The target is a PTS EIIB type-2 domain-containing protein from Mycoplasmatota.

Target sequence: MKKICTVCGQGLGSSLIVEMNIKNVISELGLTDNDVQVTHKNLNSYSPSDGFDYIICGIDLADSIDAGSGQKIALENLLNVDELKSKLLEIFKGDK

Starting nanobody, numbered sequentially along the chain: EVQLLESGGGEVQPGGSLRLSCAASGFTISSNDMSWYRQAPGKQREWVSTILSDGITKYAESVKGRFTISRDNAKNTLYLQMSSLRAEDTAVYYCAALVLIDEDEEYEDYTYQFYWGQGTLVTVKP

Co-folded model of the target and the binder:
């Protein structure tokens, strides 16, 4: 089971767009050699104790986010679908 | 409980056609992204096609123009119409769904879980 979380900051008119992009990219890329769970969280609800394997956030929030036991992945633009695809491919290809 | 049951696989001649079905239970297919994958002998599983919850369809380049994904919401069933079949299409075909399993409207938090069927074998004879 891969547990992937995206975290967005306060003032998010775009949080539904980020959630939709993650869902669509996972479905489209076929990155499913393992069971996958995808969670989108607001920064205010995120906790390092949540136990996610990968935490995806914008580079502007990276210093504020404690990944806990997981791996933090910062994107320059969390709304950029191509950047998101690239990072997700790295995650799934790196997991044999 | 979520279940996905594929059927419709079999043997077919090159240039032939088959329609695969995936009967879903435990969730409503019209509210979820639904996908087909395949795994050929000795190869890794690869994405074939997706129909998004809003009805938009997407295809891998290797199957564009030959395969059509569709659904029947009344029967809660996903389909893959395969045409112009080739030997390289020989594989076990899997139905898959990314299903919303938890949400928190206060924070707009959402969790999706990926589910797989058991697969149905398609063999295109050389």
């Amino acid at each position: 089971m891969k547990k992937i979380c995206t975290v967005c900051g306060q003032g998010l008119g775009s949080s539904l767009i980020v959630e939709m992009n993650i869902k669509n990219v996972i479905s489209e890329l076929g990155l499913t050699d393992n069971d996958v769970q995808v969670t989108h969280k607001n920064l205010n609800s995120y906790s390092p104790s949540d136990g996610f394997d990968y935490i995806i956030c914008g580079i502007d929030l990276a210093d504020s986010i404690d990944a806990g036991s997981g791996q933090k992945i910062a994107l320059e633009n969390l709304l950029n679908v191509d950047e998101l695809k690239s990072k997700l491919l790295e995650i799934f290809k790196g997991d044999k | 409980e979520v279940q996905l049951l594929e059927s419709g696989g079999g043997e077919v001649q090159p240039g032939g056609s088959l329609r695969l079905s995936c009967a879903a239970s435990g969730f409503t297919i019209s509210s979820n992204d639904m996908s087909w994958y395949r795994q050929a002998p000795g190869k890794q599983r690869e994405w074939v096609s997706t129909i998004l919850s809003d009805g938009i369809t997407k295809y891998a380049e290797s199957v564009k123009g030959r395969f059509t994904i569709s659904r029947d919401n009344a029967k809660n069933t996903l389909y893959l119409q395969m045409s112009s079949l080739r030997a390289e299409d020989t594989a076990v075909y899997y139905c898959a769904a990314l299903v919303l399993i938890d949400e928190d409207e206060e924070y707009e938090d959402y969790t999706y879980q990926f589910y797989w069927g058991q697969g149905t074998l398609v063999t295109v004879k050389p």

All structures and binding effects here are predictions from computer-modelled interfaces, not measurements.

## Mutant 1: Tyr107→His

Tyr107, in the nanobody's CDR3 loop, rests against target Asn44 and Ser45. Histidine is evaluated in its place, and the predicted effect on binding is neutral. His107 keeps the Ser45 contact and hydrogen-bonds through its backbone to target Asn42, so a smaller ring seems adequate. The starting design remains the template, the best design so far.

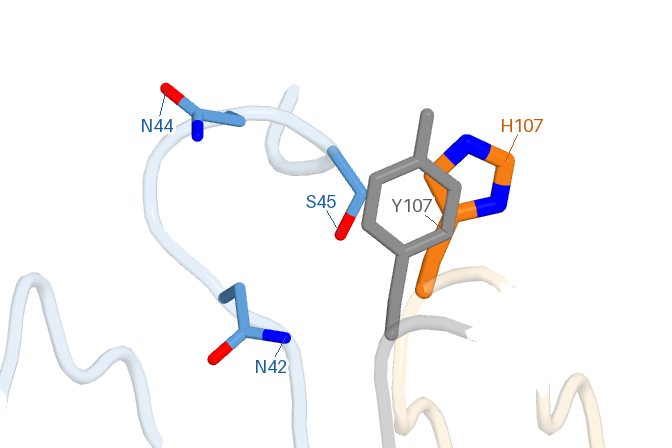
Tyr107→His, with the old side chain gray, the new one orange, and target Asn42, Asn44 and Ser45 blue. In every panel, a dashed line is a polar contact in that particular model; the text goes by what most predictions agree on, which may be fewer bonds.

## Mutant 2: Ser35→Ala

Ser35, in CDR1, only grazes target Ser27. With alanine, predicted binding is down. The mutant has no reliable modelled placement, so contacts cannot explain the loss, though it hints that the hydroxyl matters.

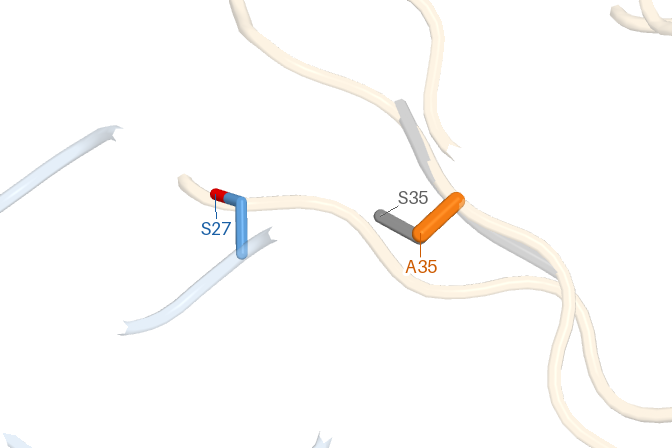
Ser35→Ala, overlaid on the template's pose beside target Ser27.

## Mutant 3: Phe114→Thr

Phe114, in CDR3, leans on target Val36 and pairs with it backbone to backbone. The threonine mutant's predicted affinity comes out behind the template's. No convincing bound arrangement emerges; perhaps threonine is too short to replace the ring's contact.

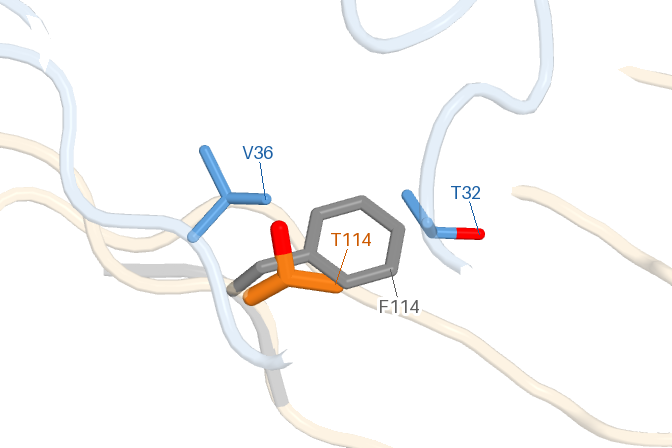
Phe114→Thr, overlaid on the template's pose near target Thr32 and Val36.

## Mutant 4: Gln113→Asn

Gln113, in CDR3, touches target Met1 and hydrogen-bonds to target Gln37. Changing it to asparagine hurts computed binding. The complex is too uncertain to read, but the same amide on a chain one carbon shorter may fail to reach Gln37.

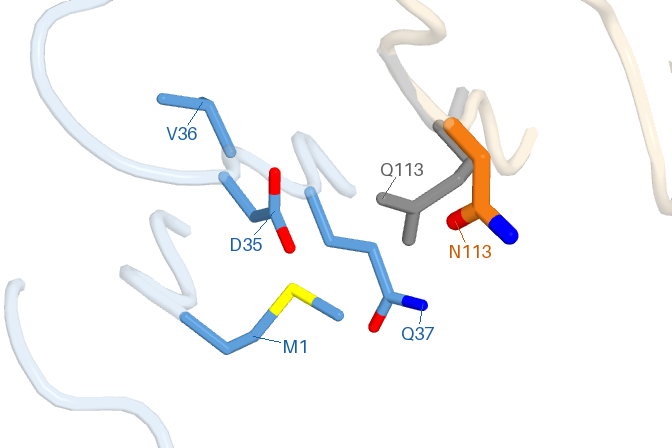
Gln113→Asn, overlaid on the template's pose near target Met1 and Gln37.

## Mutant 5: Phe114→Lys

Lysine replaces the ring that lies against target Val36. The predicted effect on binding is strongly favorable. Lys114 keeps the backbone pairing with Val36 and adds a hydrogen bond to the backbone of target Ile26. Nanobody Ser35 and Tyr37 also gain bonds to the backbones of target Ser27 and Leu29, respectively.

Ile26 lies near the end of a target helix, where backbone carbonyls often lack partners, and a long side chain tipped with a positive amine probably suits that spot. This mutant becomes the template.

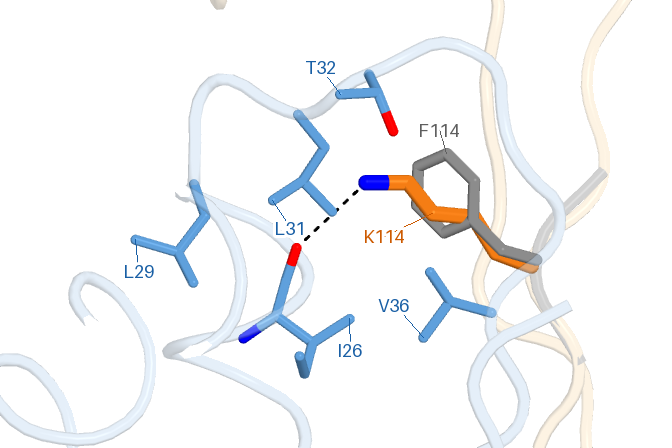
Phe114→Lys among target Ile26, Leu29, Leu31, Thr32 and Val36.

## Mutant 6: Thr111→Val

Thr111, in CDR3, contacts target Gln37 and hydrogen-bonds to target Thr39. With valine, similar in shape but lacking the hydroxyl, modelled binding is down. Val111 touches both residues without the hydrogen bond, and Lys114 loses its bond to target Ile26. These losses apparently outweigh gains that include a salt bridge from nanobody Asp33 to target Lys23.

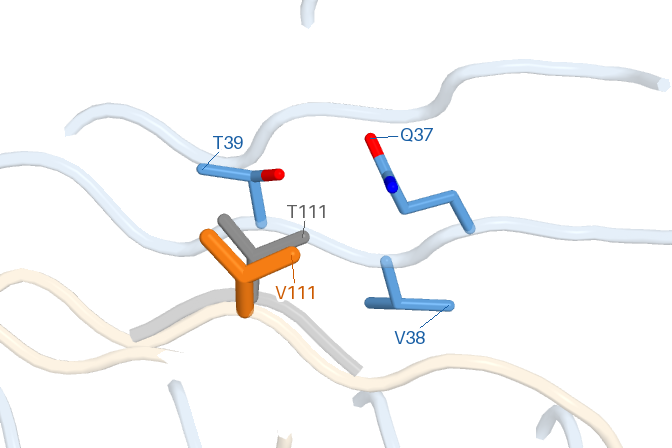
Thr111→Val beside target Gln37, Val38 and Thr39.

## Mutant 7: Lys114→Ile

Lys114 bonds to the backbones of target Ile26 and Val36. The isoleucine mutant's expected affinity falls far behind the template's. It finds no dependable pose, plausibly because a branched hydrocarbon has neither lysine's reach nor its hydrogen-bond donor.

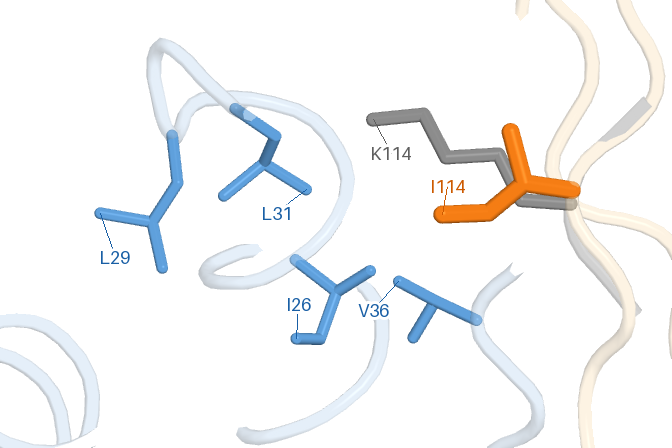
Lys114→Ile, overlaid on the template's pose near target Ile26, Leu31 and Val36.

## Mutant 8: Thr111→Gln

Glutamine replaces the threonine that bonds to target Thr39. The mutation badly hurts predicted binding. There is no trustworthy structure to inspect, but taken with valine, it suggests that this position needs both compactness and a hydroxyl.

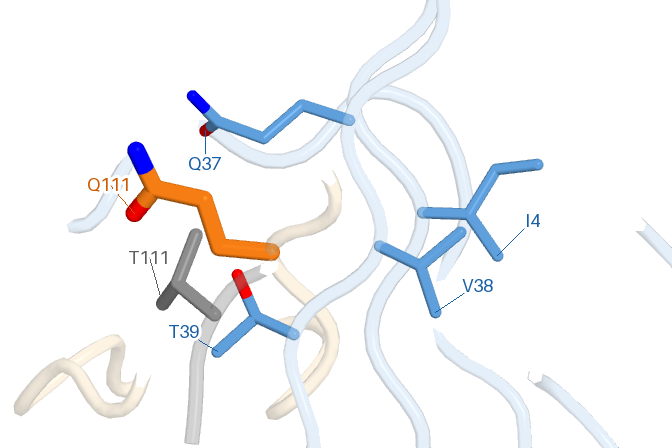
Thr111→Gln, overlaid on the template's pose near target Gln37 and Thr39.

## Mutant 9: Tyr112→Ala

Tyr112, in CDR3, lies against target Glu19 and Lys23, hydrogen-bonds to Glu19, and pairs backbones with target Val38. For alanine, the prediction is strongly unfavorable. The mutant's placement is unresolved. Alanine could still pair backbones, so the likely loss is the ring and hydroxyl that reach the target helix.

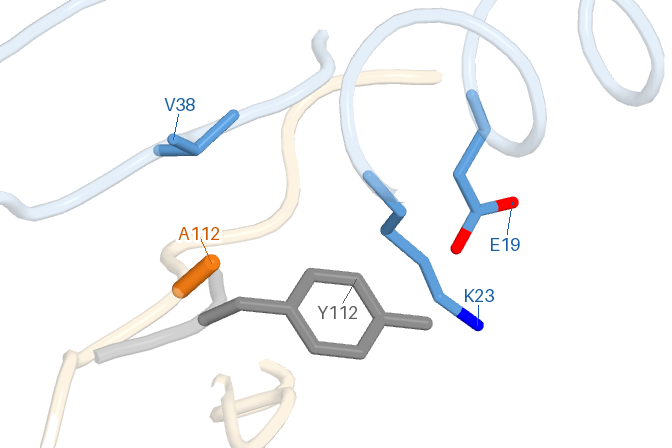
Tyr112→Ala, overlaid on the template's pose near target Glu19, Lys23 and Val38.

## Mutant 10: Leu52→Asn

Leu52, in CDR2, touches target Asn24. With asparagine, predicted binding is up. Asn52 has no lasting target contact, but nanobody Tyr107 now meets target Asn42, while Tyr110 gains contact with target His40 and a bond to the backbone of target Glu19. The benefit may come indirectly from a better-seated CDR3, though the contacts do not show how. This mutant, carrying Phe114→Lys + Leu52→Asn, becomes the template.

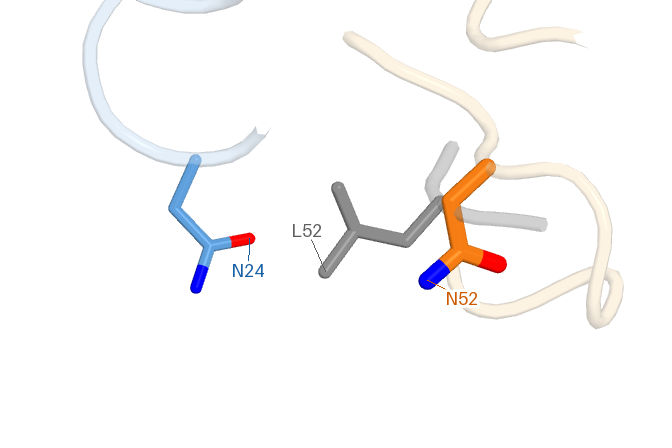
Leu52→Asn beside target Asn24.

## Mutant 11: Lys58→His

Lys58, in CDR2, forms a salt bridge with target Glu28. The histidine mutant's computed affinity trails the template's. Shorter and mostly uncharged, His58 makes no persistent contact, and nanobody Asp33, Ser35 and Thr50 all lose hydrogen bonds to target Ser27. The salt bridge probably steadies this whole patch.

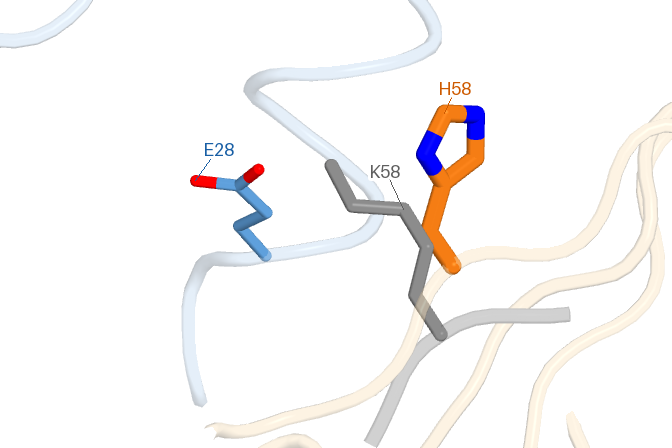
Lys58→His beside target Glu28.

## Mutant 12: Lys114→Phe

In this template, Lys114 touches target Leu31 besides bonding to target Ile26 and Val36. Restoring phenylalanine greatly hurts modelled binding. The backbone pairing survives and the ring rests on Ile26, but cannot hydrogen-bond to it. Nanobody Asp33 and Ser35 also lose their bonds to target Ser27. Packing alone seems a poor substitute for the amine.

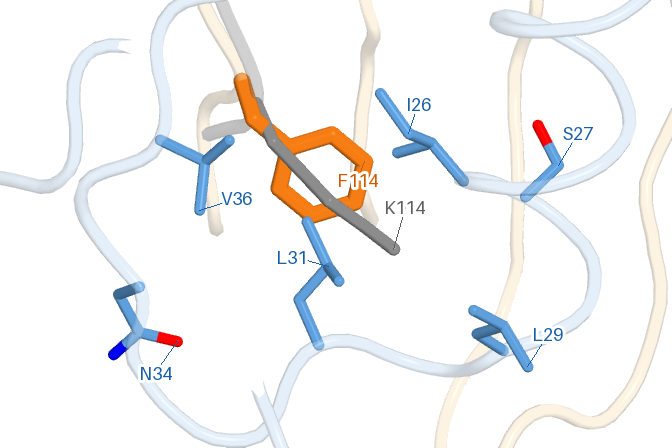
Lys114→Phe among target Ile26, Ser27, Leu31 and Val36.

## Mutant 13: Ser35→Thr

Ser35 now hydrogen-bonds to the backbone of target Ser27. Threonine adds a methyl group, and the predicted effect is unfavorable. Thr35 only brushes Ser27, and nanobody Thr50 loses its bond there too. Together with alanine, this suggests a site that needs a hydroxyl and has little room to spare.

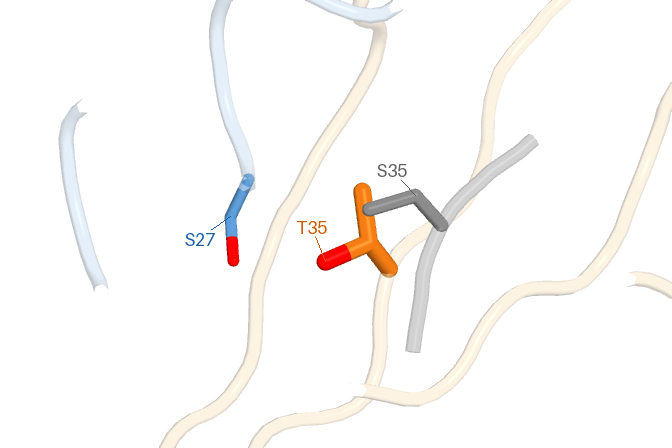
Ser35→Thr beside target Ser27.

## Mutant 14: Asp109→Ala

Asp109, in CDR3, contacts target His40 and Lys41 and hydrogen-bonds to target Ser45 and the Asn42 backbone. With alanine, expected binding is down. Only the Lys41 contact remains, and nanobody Tyr107 loses touch with target Asn42 and Asn44. The carboxylate likely anchors this stretch of the loop.

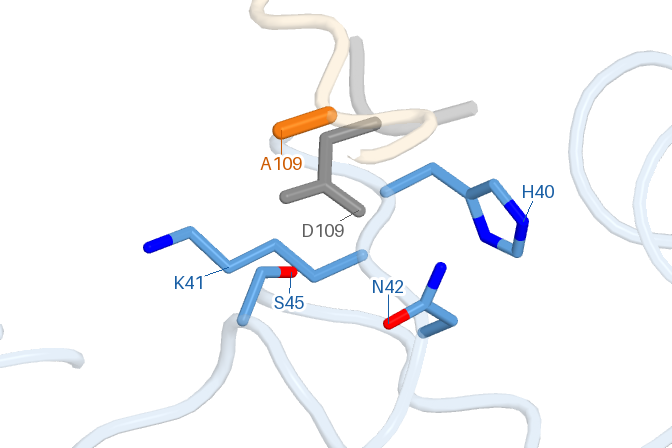
Asp109→Ala among target His40, Lys41, Asn42 and Ser45.

## Mutant 15: Tyr107→Arg

Tyr107 now lies across target Asn42, Asn44 and Ser45. The arginine mutant comes out behind the template in predicted affinity. Arg107 makes hydrogen bonds with Asn42 and Ser45, but nanobody Asp109 and Tyr110 lose theirs to the backbones of target Asn42 and Glu19, respectively. Since histidine is tolerated in the starting design, a ring may fit here better than a long, charged chain.

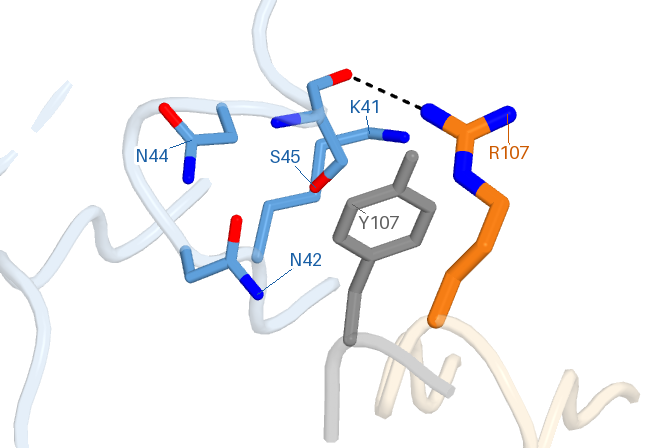
Tyr107→Arg among target Lys41, Asn42, Asn44 and Ser45.

## Mutant 16: Tyr110→Asn

Tyr110, in CDR3, nestles against target Ser15, Glu19 and His40 and hydrogen-bonds with the backbone of each. Asparagine neither helps nor hurts predicted binding. Asn110 keeps the backbone pairing with His40 and both touches and bonds to Glu19, which may make the ring dispensable. The template is unchanged.

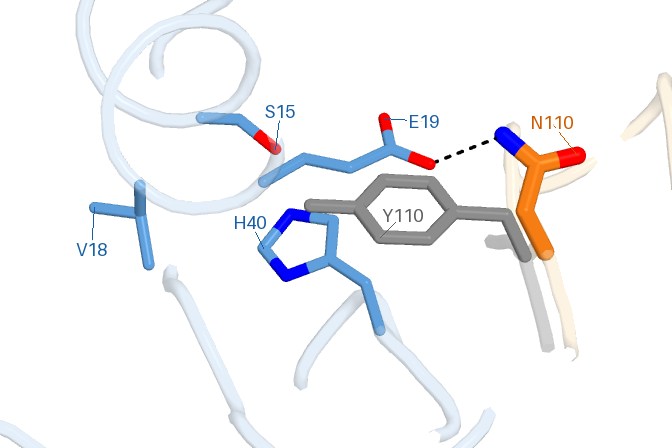
Tyr110→Asn among target Ser15, Val18, Glu19 and His40.

## The final design

The best design overall carries Leu52→Asn + Phe114→Lys. It is predicted to bind far better than the starting nanobody, with moderate confidence in the modelled interface.

Final sequence: EVQLLESGGGEVQPGGSLRLSCAASGFTISSNDMSWYRQAPGKQREWVSTINSDGITKYAESVKGRFTISRDNAKNTLYLQMSSLRAEDTAVYYCAALVLIDEDEEYEDYTYQKYWGQGTLVTVKP

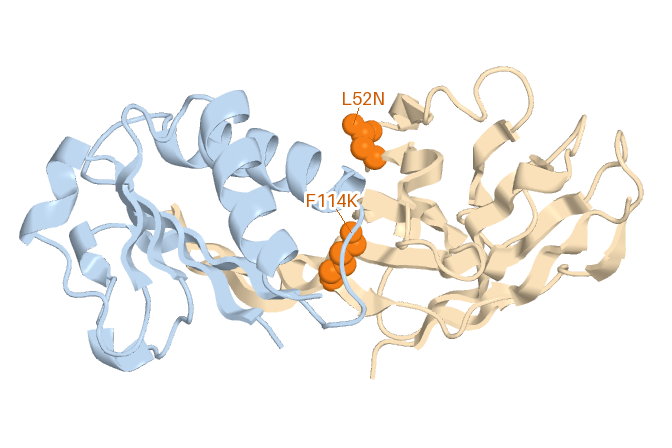
The final complex, with the target pale blue, the nanobody pale orange, and the side chains of Asn52 and Lys114 as orange spheres.

The predictions favor a CDR3 that runs along the target's strand, with nanobody positions 110, 112 and 114 pairing backbones with target His40, Val38 and Val36. Along that loop they favor aspartate at 109, a compact hydroxyl-bearing residue at 111, tyrosine at 112 and glutamine's full length at 113. Position 107 accepts histidine in the starting design, and 110 accepts asparagine.

At the end of the target helix, they favor polar partners: Lys114 for the backbone of target Ile26, Ser35 for that of target Ser27, and Lys58 for the charge of target Glu28. At nanobody position 52, asparagine is preferred to leucine despite making no stable contact.

The largest predicted penalties, and so the changes most worth avoiding, come from phenylalanine or isoleucine at 114, glutamine at 111 and alanine at 112.